The target is the L-rhamnose operon regulatory protein from Enterobacteriaceae.

Target sequence: MPWRINFLSLRTLHRQLKQQTGLTPQRYLNRLRLMKARHLLRHSEASVTDIAYRCGFSDSNHFSTLFRREFNWSPRDIRQGRDGFLQ

Starting antibody Fv, numbered sequentially along each chain: VH: EVQLVESGGGLVQPGRSLRLSCTASGFTFSSSIMSWVRQAPGKGLEWVAEIRYKKRKYHTEYAESVKGRFTISRDDSKSIVYLQMNSLRTEDTALYYCTRLEYLSNNPLFLLAFVLDVWGKGTTVTVSS VL: DIQMTQSPSSVSASVGDRVTITCRASQSILDDLNWYQQKPGKAPKLLIYAASILQSGVPSRFSGSGSGTDFTLTISSLQPEDFASYFCQQTLIYPATFGGGTKVEME

Here is the predicted structure of the unmutated complex.
């Protein structure tokens, strides 16, 4: 399974996550993956495509769409510091 | 051989300042992320500060416990990273390690991971009245 | 901040014992968990990154497991050189916090 992060996926985790965050396990997982991707974009020179892949996304276009929705900036914008992080 | 050598530690009174230095060798310092981690006597590890490289505009991050008092900086021409410590407190007493933050990727199954892969021997700072 | 709770704080063991150390995160950190070994008087050394991947040169008696919030470092058969302190570290979210450490000492 070269492209998946192997999580402990228990029904207890599913229930607790929804109660604590208001999110399904899949949406919570995607948020964490997107936060990791933003961290890598800010702090490494890995390509956008490589980051998407290594964060568990199989399609970099879908990754970019989800990323933009979560953060209101594209992955390229974050890499370039357009969100003000590098100032 | 990759090495980090810290210096500048000592005994100082509370409220005083001290500057630590870390000299790097054996790797491309100018493209590396450098950080400081401290360990109080008989205690665990606490991340203190880190600094990026020129392409990342030398961006810095600090632990909340030191923000506003400590400044991390670097001189790429000398391969030295510094920690300027102002307004020192007794709780800053620790062994201060210089470290290199690296990201590792060993195959397509695993995500990039940030690690502290190179550590110096540390330099001791004692803040006591 | 993400709190990393490590247990036990110390363990007394003999050569040949199986030793298990746990690390619990206050929220999910995916698999972004490193393990470091620190021998007395020495700097820490990276053992395991990404929860389960052994760093180059680390003996196969060391293994890591877990994801999410619960992580384990196991030494399958303790050797004399393994008496040391062990620290976990999360690297998903700044600040990159460490666990409080576990001292493995000779019984």

None of these binders has been made or tested; all structures and binding effects are predictions.

## Round 1

VH serine 105 is mutated to proline and VH leucine 111 to isoleucine. The serine hydrogen-bonds to target Arg54, and the leucine rests against target Lys36, Arg54 and Cys55. Predicted binding after these mutations is weaker, so the starting design remains the current lead. No reliable pose emerges. Proline removes a hydroxyl and constrains the backbone, which may disturb CDR-H3.

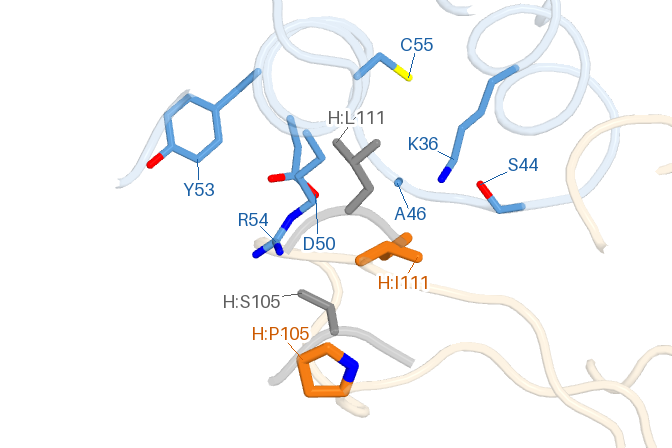
VH Pro105 and Ile111 overlaid on the earlier pose near target Lys36, Arg54 and Cys55, with old side chains gray, new ones orange and target residues blue. Only one of the repeated predictions is pictured each time, with dashes for its possible hydrogen bonds; the discussion ignores those that don't recur across predictions.

## Round 2

VH leucine 111, against target Lys36, Arg54 and Cys55, changes to lysine, and VL isoleucine 93, against target Met35, to leucine. According to the prediction, the variant binds about as well as the current lead, which is retained. VH Lys111 bonds through its backbone to target Arg54, and VL Leu93 still meets target Met35. New polar contacts, including a salt bridge from VL Asp31 to target Lys36, may offset the lost packing.

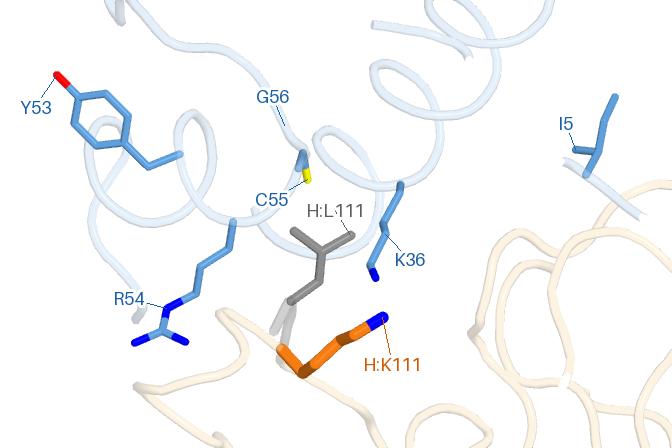
VH leucine 111 to lysine, with target Lys36, Arg54 and Cys55.

## Round 3

VH serine 105 to aspartate is paired with VL isoleucine 93 to leucine, altering contacts with target Arg54 and Met35, respectively. The pair makes little difference to computed binding and is not kept. The aspartate forms a salt bridge with target Arg54, and the leucine preserves the packing. Loss of the backbone hydrogen bond from VH Leu112 to target Lys36 may cancel any gain.

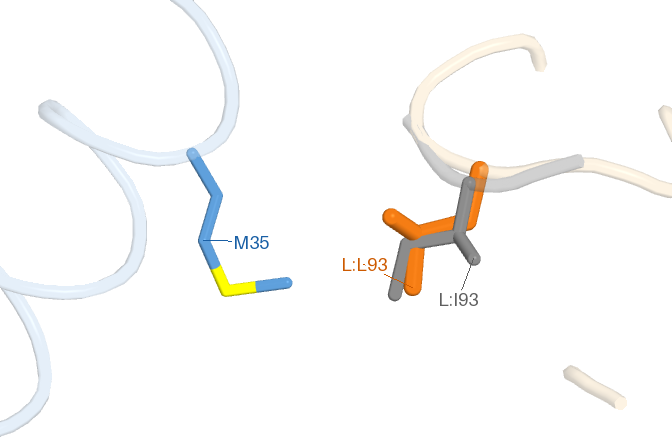
VL isoleucine 93 to leucine, with target Met35.

## Round 4

VH tyrosine 53, which lies against target Glu45 and hydrogen-bonds to it, changes to serine. VH proline 108, which grazes target Tyr53 and Arg54, changes to glutamate. With both introduced, predicted affinity holds roughly steady, and the current lead stays. Neither new residue makes a lasting contact. A new bond from VH Arg56 to the target Ser44 backbone may help compensate.

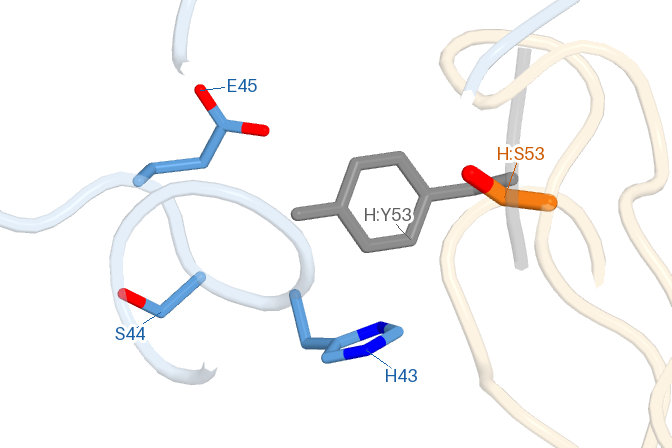
VH tyrosine 53 to serine, with target His43, Ser44 and Glu45.

## Round 5

VH arginine 56 and VL threonine 91 both change to glutamine. The arginine forms a salt bridge with target Glu45 and bonds to the backbone of target Arg79, despite their like charges; the threonine skims target His39. The predicted effect is to weaken binding, and the pair is dropped. The variant cannot be placed confidently, but losing a positive charge beside target Glu45 is a plausible cause.

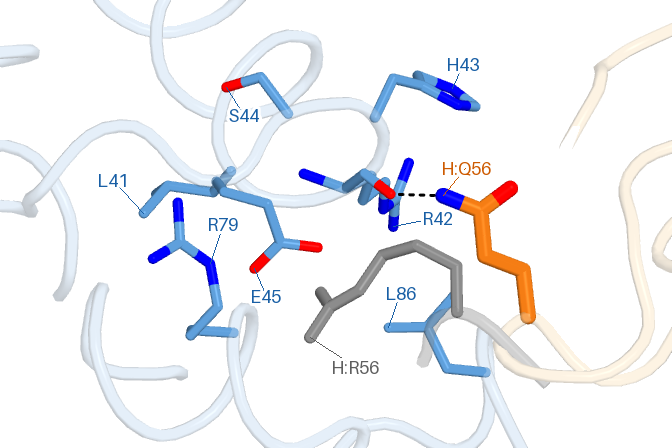
VH arginine 56 to glutamine, with target Glu45 and Arg79.

## Round 6

VH arginine 52, hydrogen-bonded to target His43, changes to glutamate, and VH lysine 55, salt-bridged to target Glu45, to arginine. The variant is expected to associate about as readily as the current lead and is not adopted. In a shifted pose, VH Glu52 still touches target His43, while VH Arg55 keeps the bridge and bonds to the backbones of target Ser44 and Arg79. This may balance VH Tyr53 and Arg56 losing their bonds to target Glu45.

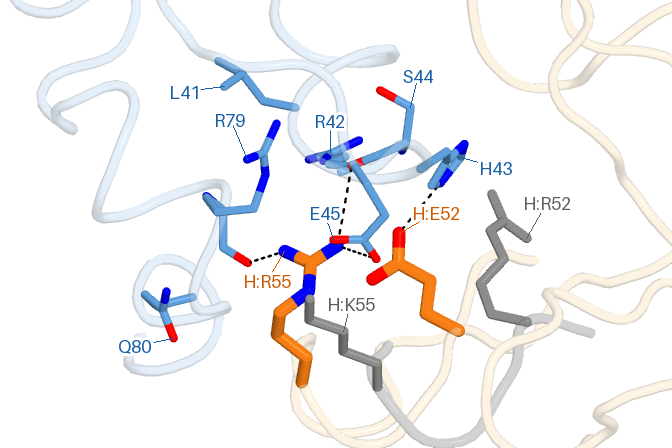
VH Glu52 and Arg55, with target His43, Ser44, Glu45 and Arg79.

## Round 7

VH arginine 52 to glutamate, beside target His43, now accompanies VH leucine 111 to threonine, beside target Lys36, Arg54 and Cys55. Modelled binding after these mutations is weaker, and neither is kept. No dependable pose is found. Threonine may fit the loop poorly, or the glutamate may be tolerated only alongside VH Arg55.

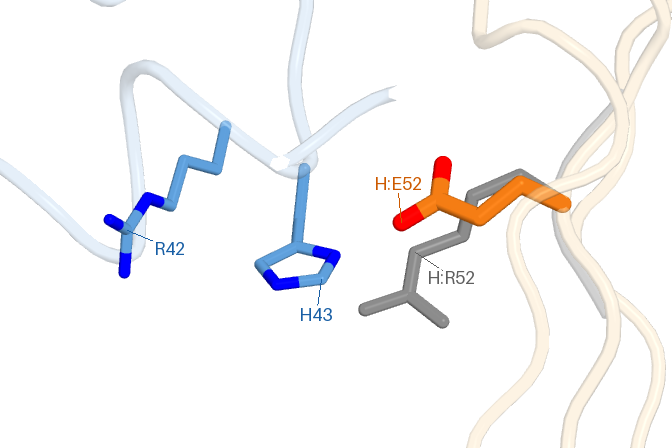
VH arginine 52 to glutamate, with target Arg42 and His43.

## Round 8

VH tyrosine 53, a partner of target Glu45, changes to leucine, and VL serine 28, against target Tyr28, to aspartate. According to the prediction, the variant binds worse than the current lead, which stands. Its pose is uncertain. Since round 4 tolerates losing the tyrosine, the cost may lie in what is introduced: a nonpolar group near a carboxylate, or a charge against an aromatic ring.

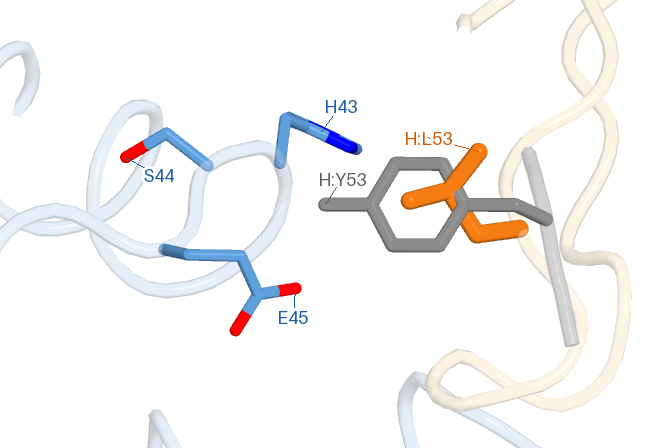
VH tyrosine 53 to leucine, overlaid on the earlier pose near target Glu45.

## Round 9

VH isoleucine 33, in marginal contact with target His43, changes to threonine, and VH serine 105, hydrogen-bonded to target Arg54, to aspartate. The pair makes predicted binding stronger, and this variant becomes the current lead. VH Asp105 forms a salt bridge with target Arg54, VH Thr33 has no stable contact, and VH Arg56 gains a bond to the target Leu41 backbone. Charge pairing probably helps, but the same aspartate brings no net gain in round 3, so credit belongs to the combination.

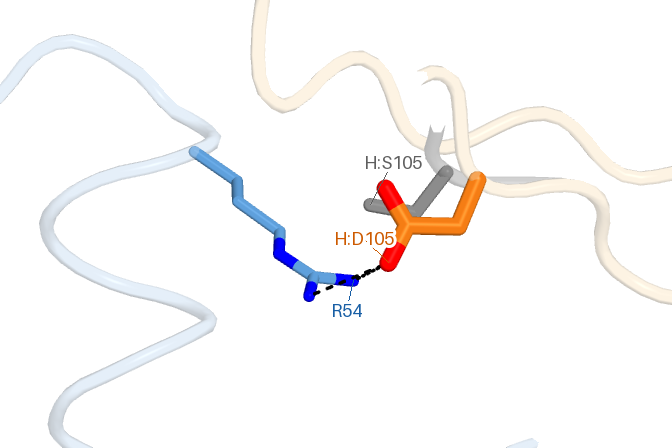
VH serine 105 to aspartate, with target Arg54.

## Round 10

VH tyrosine 53 changes to histidine and VH aspartate 105 to tyrosine, replacing partners of target Glu45 and Arg54, respectively. With both introduced, computed affinity falls sharply, and the variant is discarded. No pose is reliable, but exchanging a salt-bridging carboxylate for a bulky neutral ring is a likely contributor.

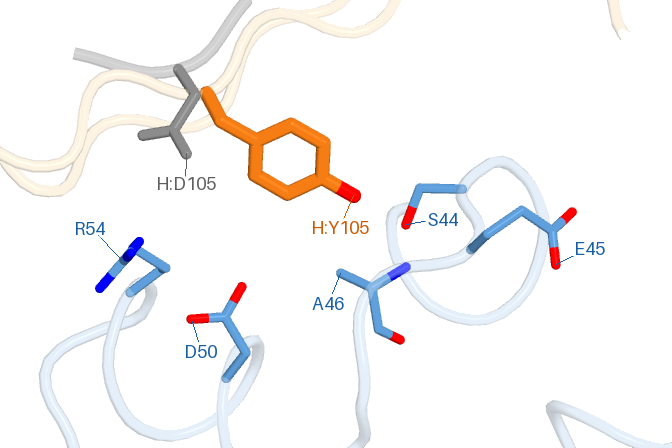
VH aspartate 105 to tyrosine, with target Asp50 and Arg54.

## Round 11

VH phenylalanine 114 changes to leucine and VL tyrosine 94 to isoleucine. Both rings lie against target His39 and His43, and the phenylalanine also meets target Leu40. The predicted effect is to strengthen binding greatly, and both mutations join the current lead. The smaller side chains keep those partners while the pose shifts, adding a hydrogen bond from VH Glu50 to target His43 and packing from VH Arg52 and Arg56 onto target Arg42 and Arg79. Less bulk may let the Fv settle better against this helix.

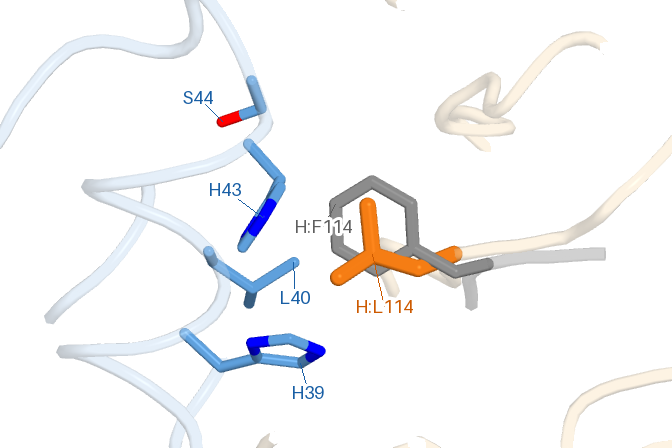
VH phenylalanine 114 to leucine, with target His39, Leu40 and His43.

## Round 12

VH glutamate 50, hydrogen-bonded to target His43, changes to histidine, and VL glutamine 27, which brushes target Tyr28, Leu32 and Met35, to tryptophan. The variant is expected to associate far less readily than the current lead and is rejected. VH His50 touches target His43 without the hydrogen bond, and VL Trp27 rests on target Tyr28. The aromatic contact apparently cannot repay that bond and the packing lost elsewhere.

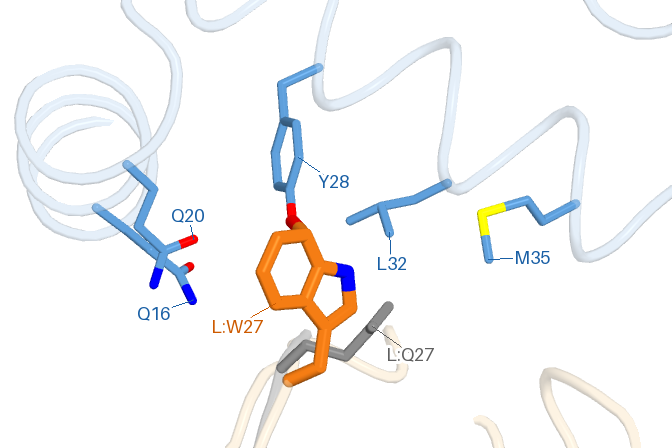
VL glutamine 27 to tryptophan, with target Tyr28, Leu32 and Met35.

## Round 13

VH leucine 111, whose backbone bonds to target Arg54, changes to glycine, and VH leucine 114, against target His39, Leu40 and His43, to asparagine. Predicted binding after these mutations is much weaker, so both leucines stay. The pose is unresolved. Glycine may loosen CDR-H3, while a polar amide probably suits target Leu40 poorly.

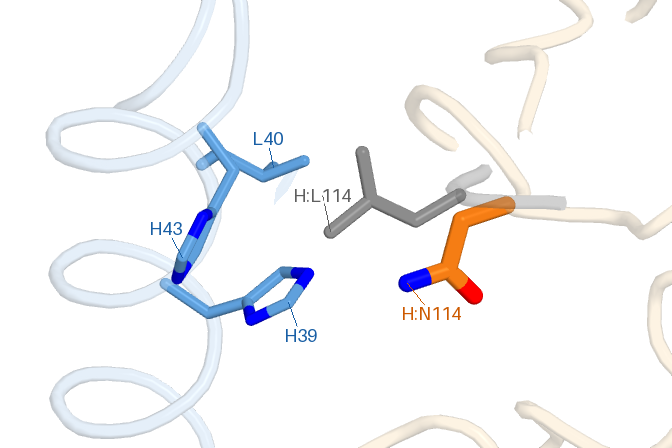
VH leucine 114 to asparagine, with target His39, Leu40 and His43.

## Round 14

VH tyrosine 103, lying on target Ser44 and Glu45, changes to histidine, and VL glutamine 27, at the fringe of target Tyr28, Leu32 and Met35, to valine. According to the prediction, the variant binds far worse than the current lead, which is retained. Without a trustworthy pose the cause is unclear, although the tyrosine has more contact to lose.

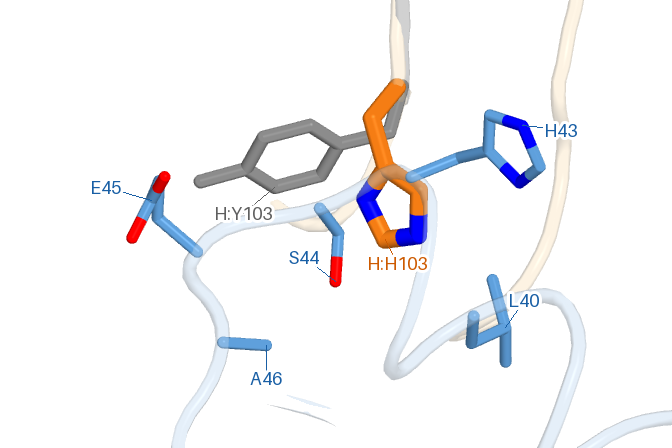
VH tyrosine 103 to histidine, overlaid on the earlier pose near target Ser44 and Glu45.

## Round 15

VH phenylalanine 110, against target Tyr53 and Arg54, changes to aspartate, and VL isoleucine 93, against target Met35, to phenylalanine. The pair leaves modelled binding about the same and is not carried forward. The aspartate only grazes target Arg54, whereas VL Phe93 spans target Leu32 and Met35. Packing gained on one chain may offset that lost on the other.

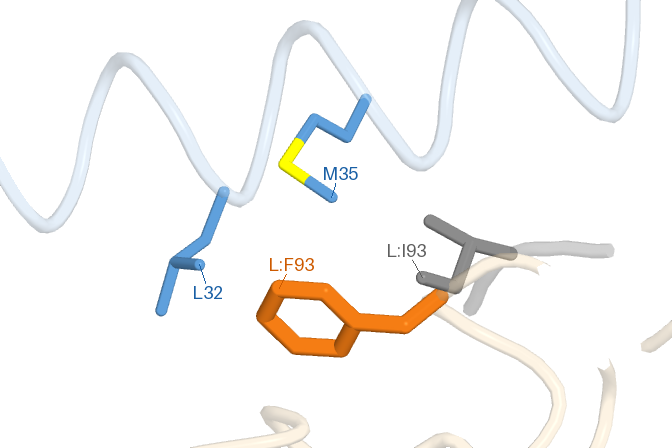
VL isoleucine 93 to phenylalanine, with target Leu32 and Met35.

## Round 16

VH aspartate 105, salt-bridged to target Arg54, reverts to serine, and VH leucine 109, which has no regular partner, changes to isoleucine. With both introduced, predicted affinity falls steeply, and the current lead stays. The pose shifts: VH Ile109 reaches target Asp50, but VH Ser105 makes no lasting contact and VH Phe110 leaves target Arg54. This suggests that the salt bridge helps position CDR-H3.

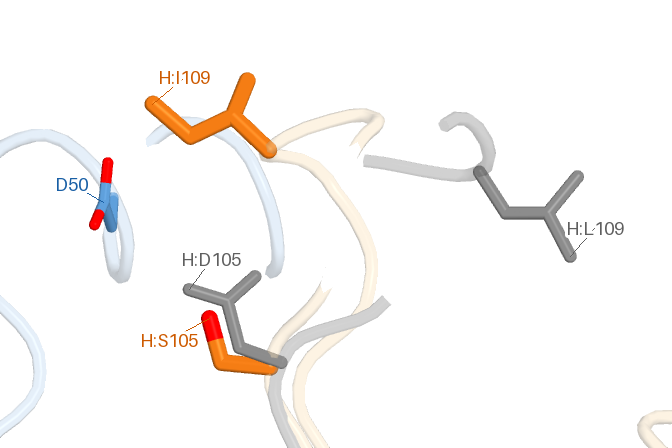
VH Ser105 and Ile109 with target Asp50, the earlier binder overlaid on the new pose.

## Round 17

VL threonine 91, whose backbone bonds to target His39, changes to serine, and VL isoleucine 93, against target Met35, to aspartate. The computed effect is to strengthen binding, and the variant becomes the current lead. VL Ser91 only skims target His39, but VL Asp93 keeps the contact with target Met35 and adds a salt bridge to target Arg38. That charge pair is the likelier source of the gain, although neither mutation is tested alone.

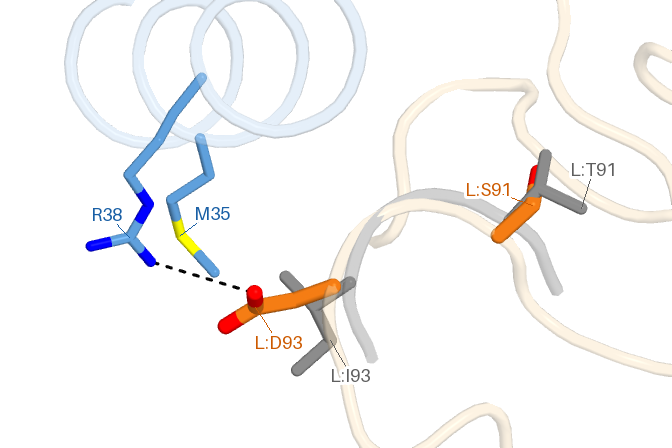
VL Ser91 and Asp93, with target Met35 and Arg38.

## Round 18

VH tyrosine 53 changes to methionine and VH arginine 56 to leucine. Both original residues bond to target Glu45 and the target Ser44 backbone, and the arginine also lies along target Arg42 and Arg79. The variant is expected to associate far less readily than the current lead and is dropped. VH Met53 touches target Glu45 and VH Leu56 touches target His43 and Ser44, but the polar bonds are gone. Nonpolar contact seems a poor substitute at this loop.

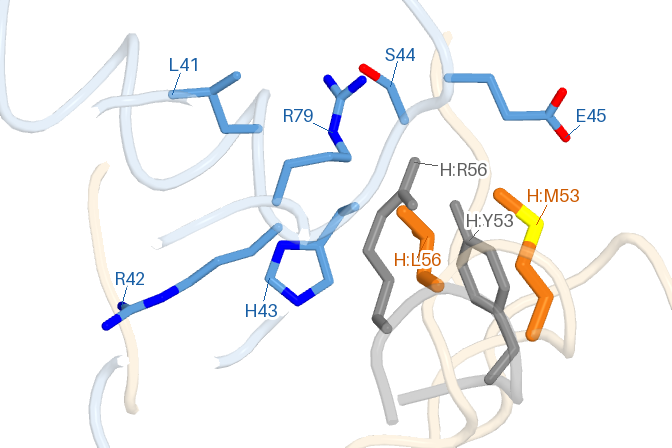
VH Met53 and Leu56, with target His43, Ser44, Glu45 and Arg79.

## Final design

The best design is the round 17 variant, predicted to bind far better than the starting Fv. It carries VH Thr33, Asp105 and Leu114 and VL Ser91, Asp93 and Ile94.

Final sequence: VH: EVQLVESGGGLVQPGRSLRLSCTASGFTFSSSTMSWVRQAPGKGLEWVAEIRYKKRKYHTEYAESVKGRFTISRDDSKSIVYLQMNSLRTEDTALYYCTRLEYLDNNPLFLLALVLDVWGKGTTVTVSS VL: DIQMTQSPSSVSASVGDRVTITCRASQSILDDLNWYQQKPGKAPKLLIYAASILQSGVPSRFSGSGSGTDFTLTISSLQPEDFASYFCQQSLDIPATFGGGTKVEME

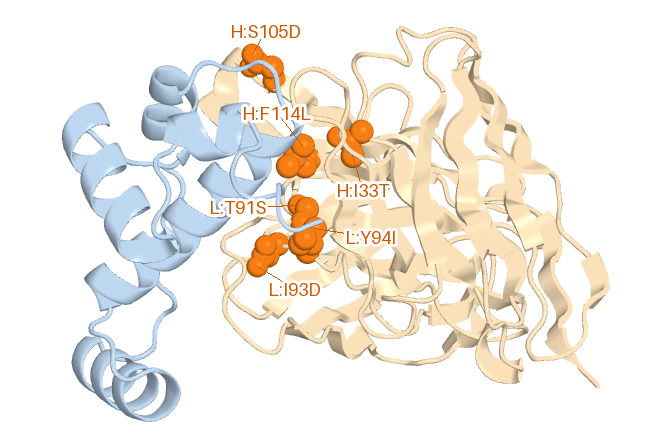
The final complex, with the target pale blue, the binder pale orange and mutated side chains as orange spheres.

## What the target wants

Because mutations come in pairs, single-position preferences are inferences. The predictions favor acidic residues facing the target's basic side chains: VH Asp105 at target Arg54, VL Asp93 at target Arg38 and the unvaried VL Asp32 at target Lys36. Around target Ser44 and Glu45 they favor positive charge and hydrogen-bond donors, supplied by VH Lys55, Arg56 and Tyr53, with VH Tyr103 packed alongside.

At target His39, Leu40 and His43, medium-sized aliphatic groups are favored over rings, the largest predicted gain coming from VH Leu114 together with VL Ile94. VH Glu50 and Thr33 hydrogen-bond to target His43 in the final model, while VL Leu30 and Leu92 provide nonpolar cover around target Leu32, Met35 and Lys36.

The predictions argue against proline, tyrosine or a return to serine at VH 105, neutral replacements at VH 56, aliphatic residues at VH 53, histidine at VH 50, 53 or 103, glycine or beta-branched residues at VH 111, and asparagine at VH 114.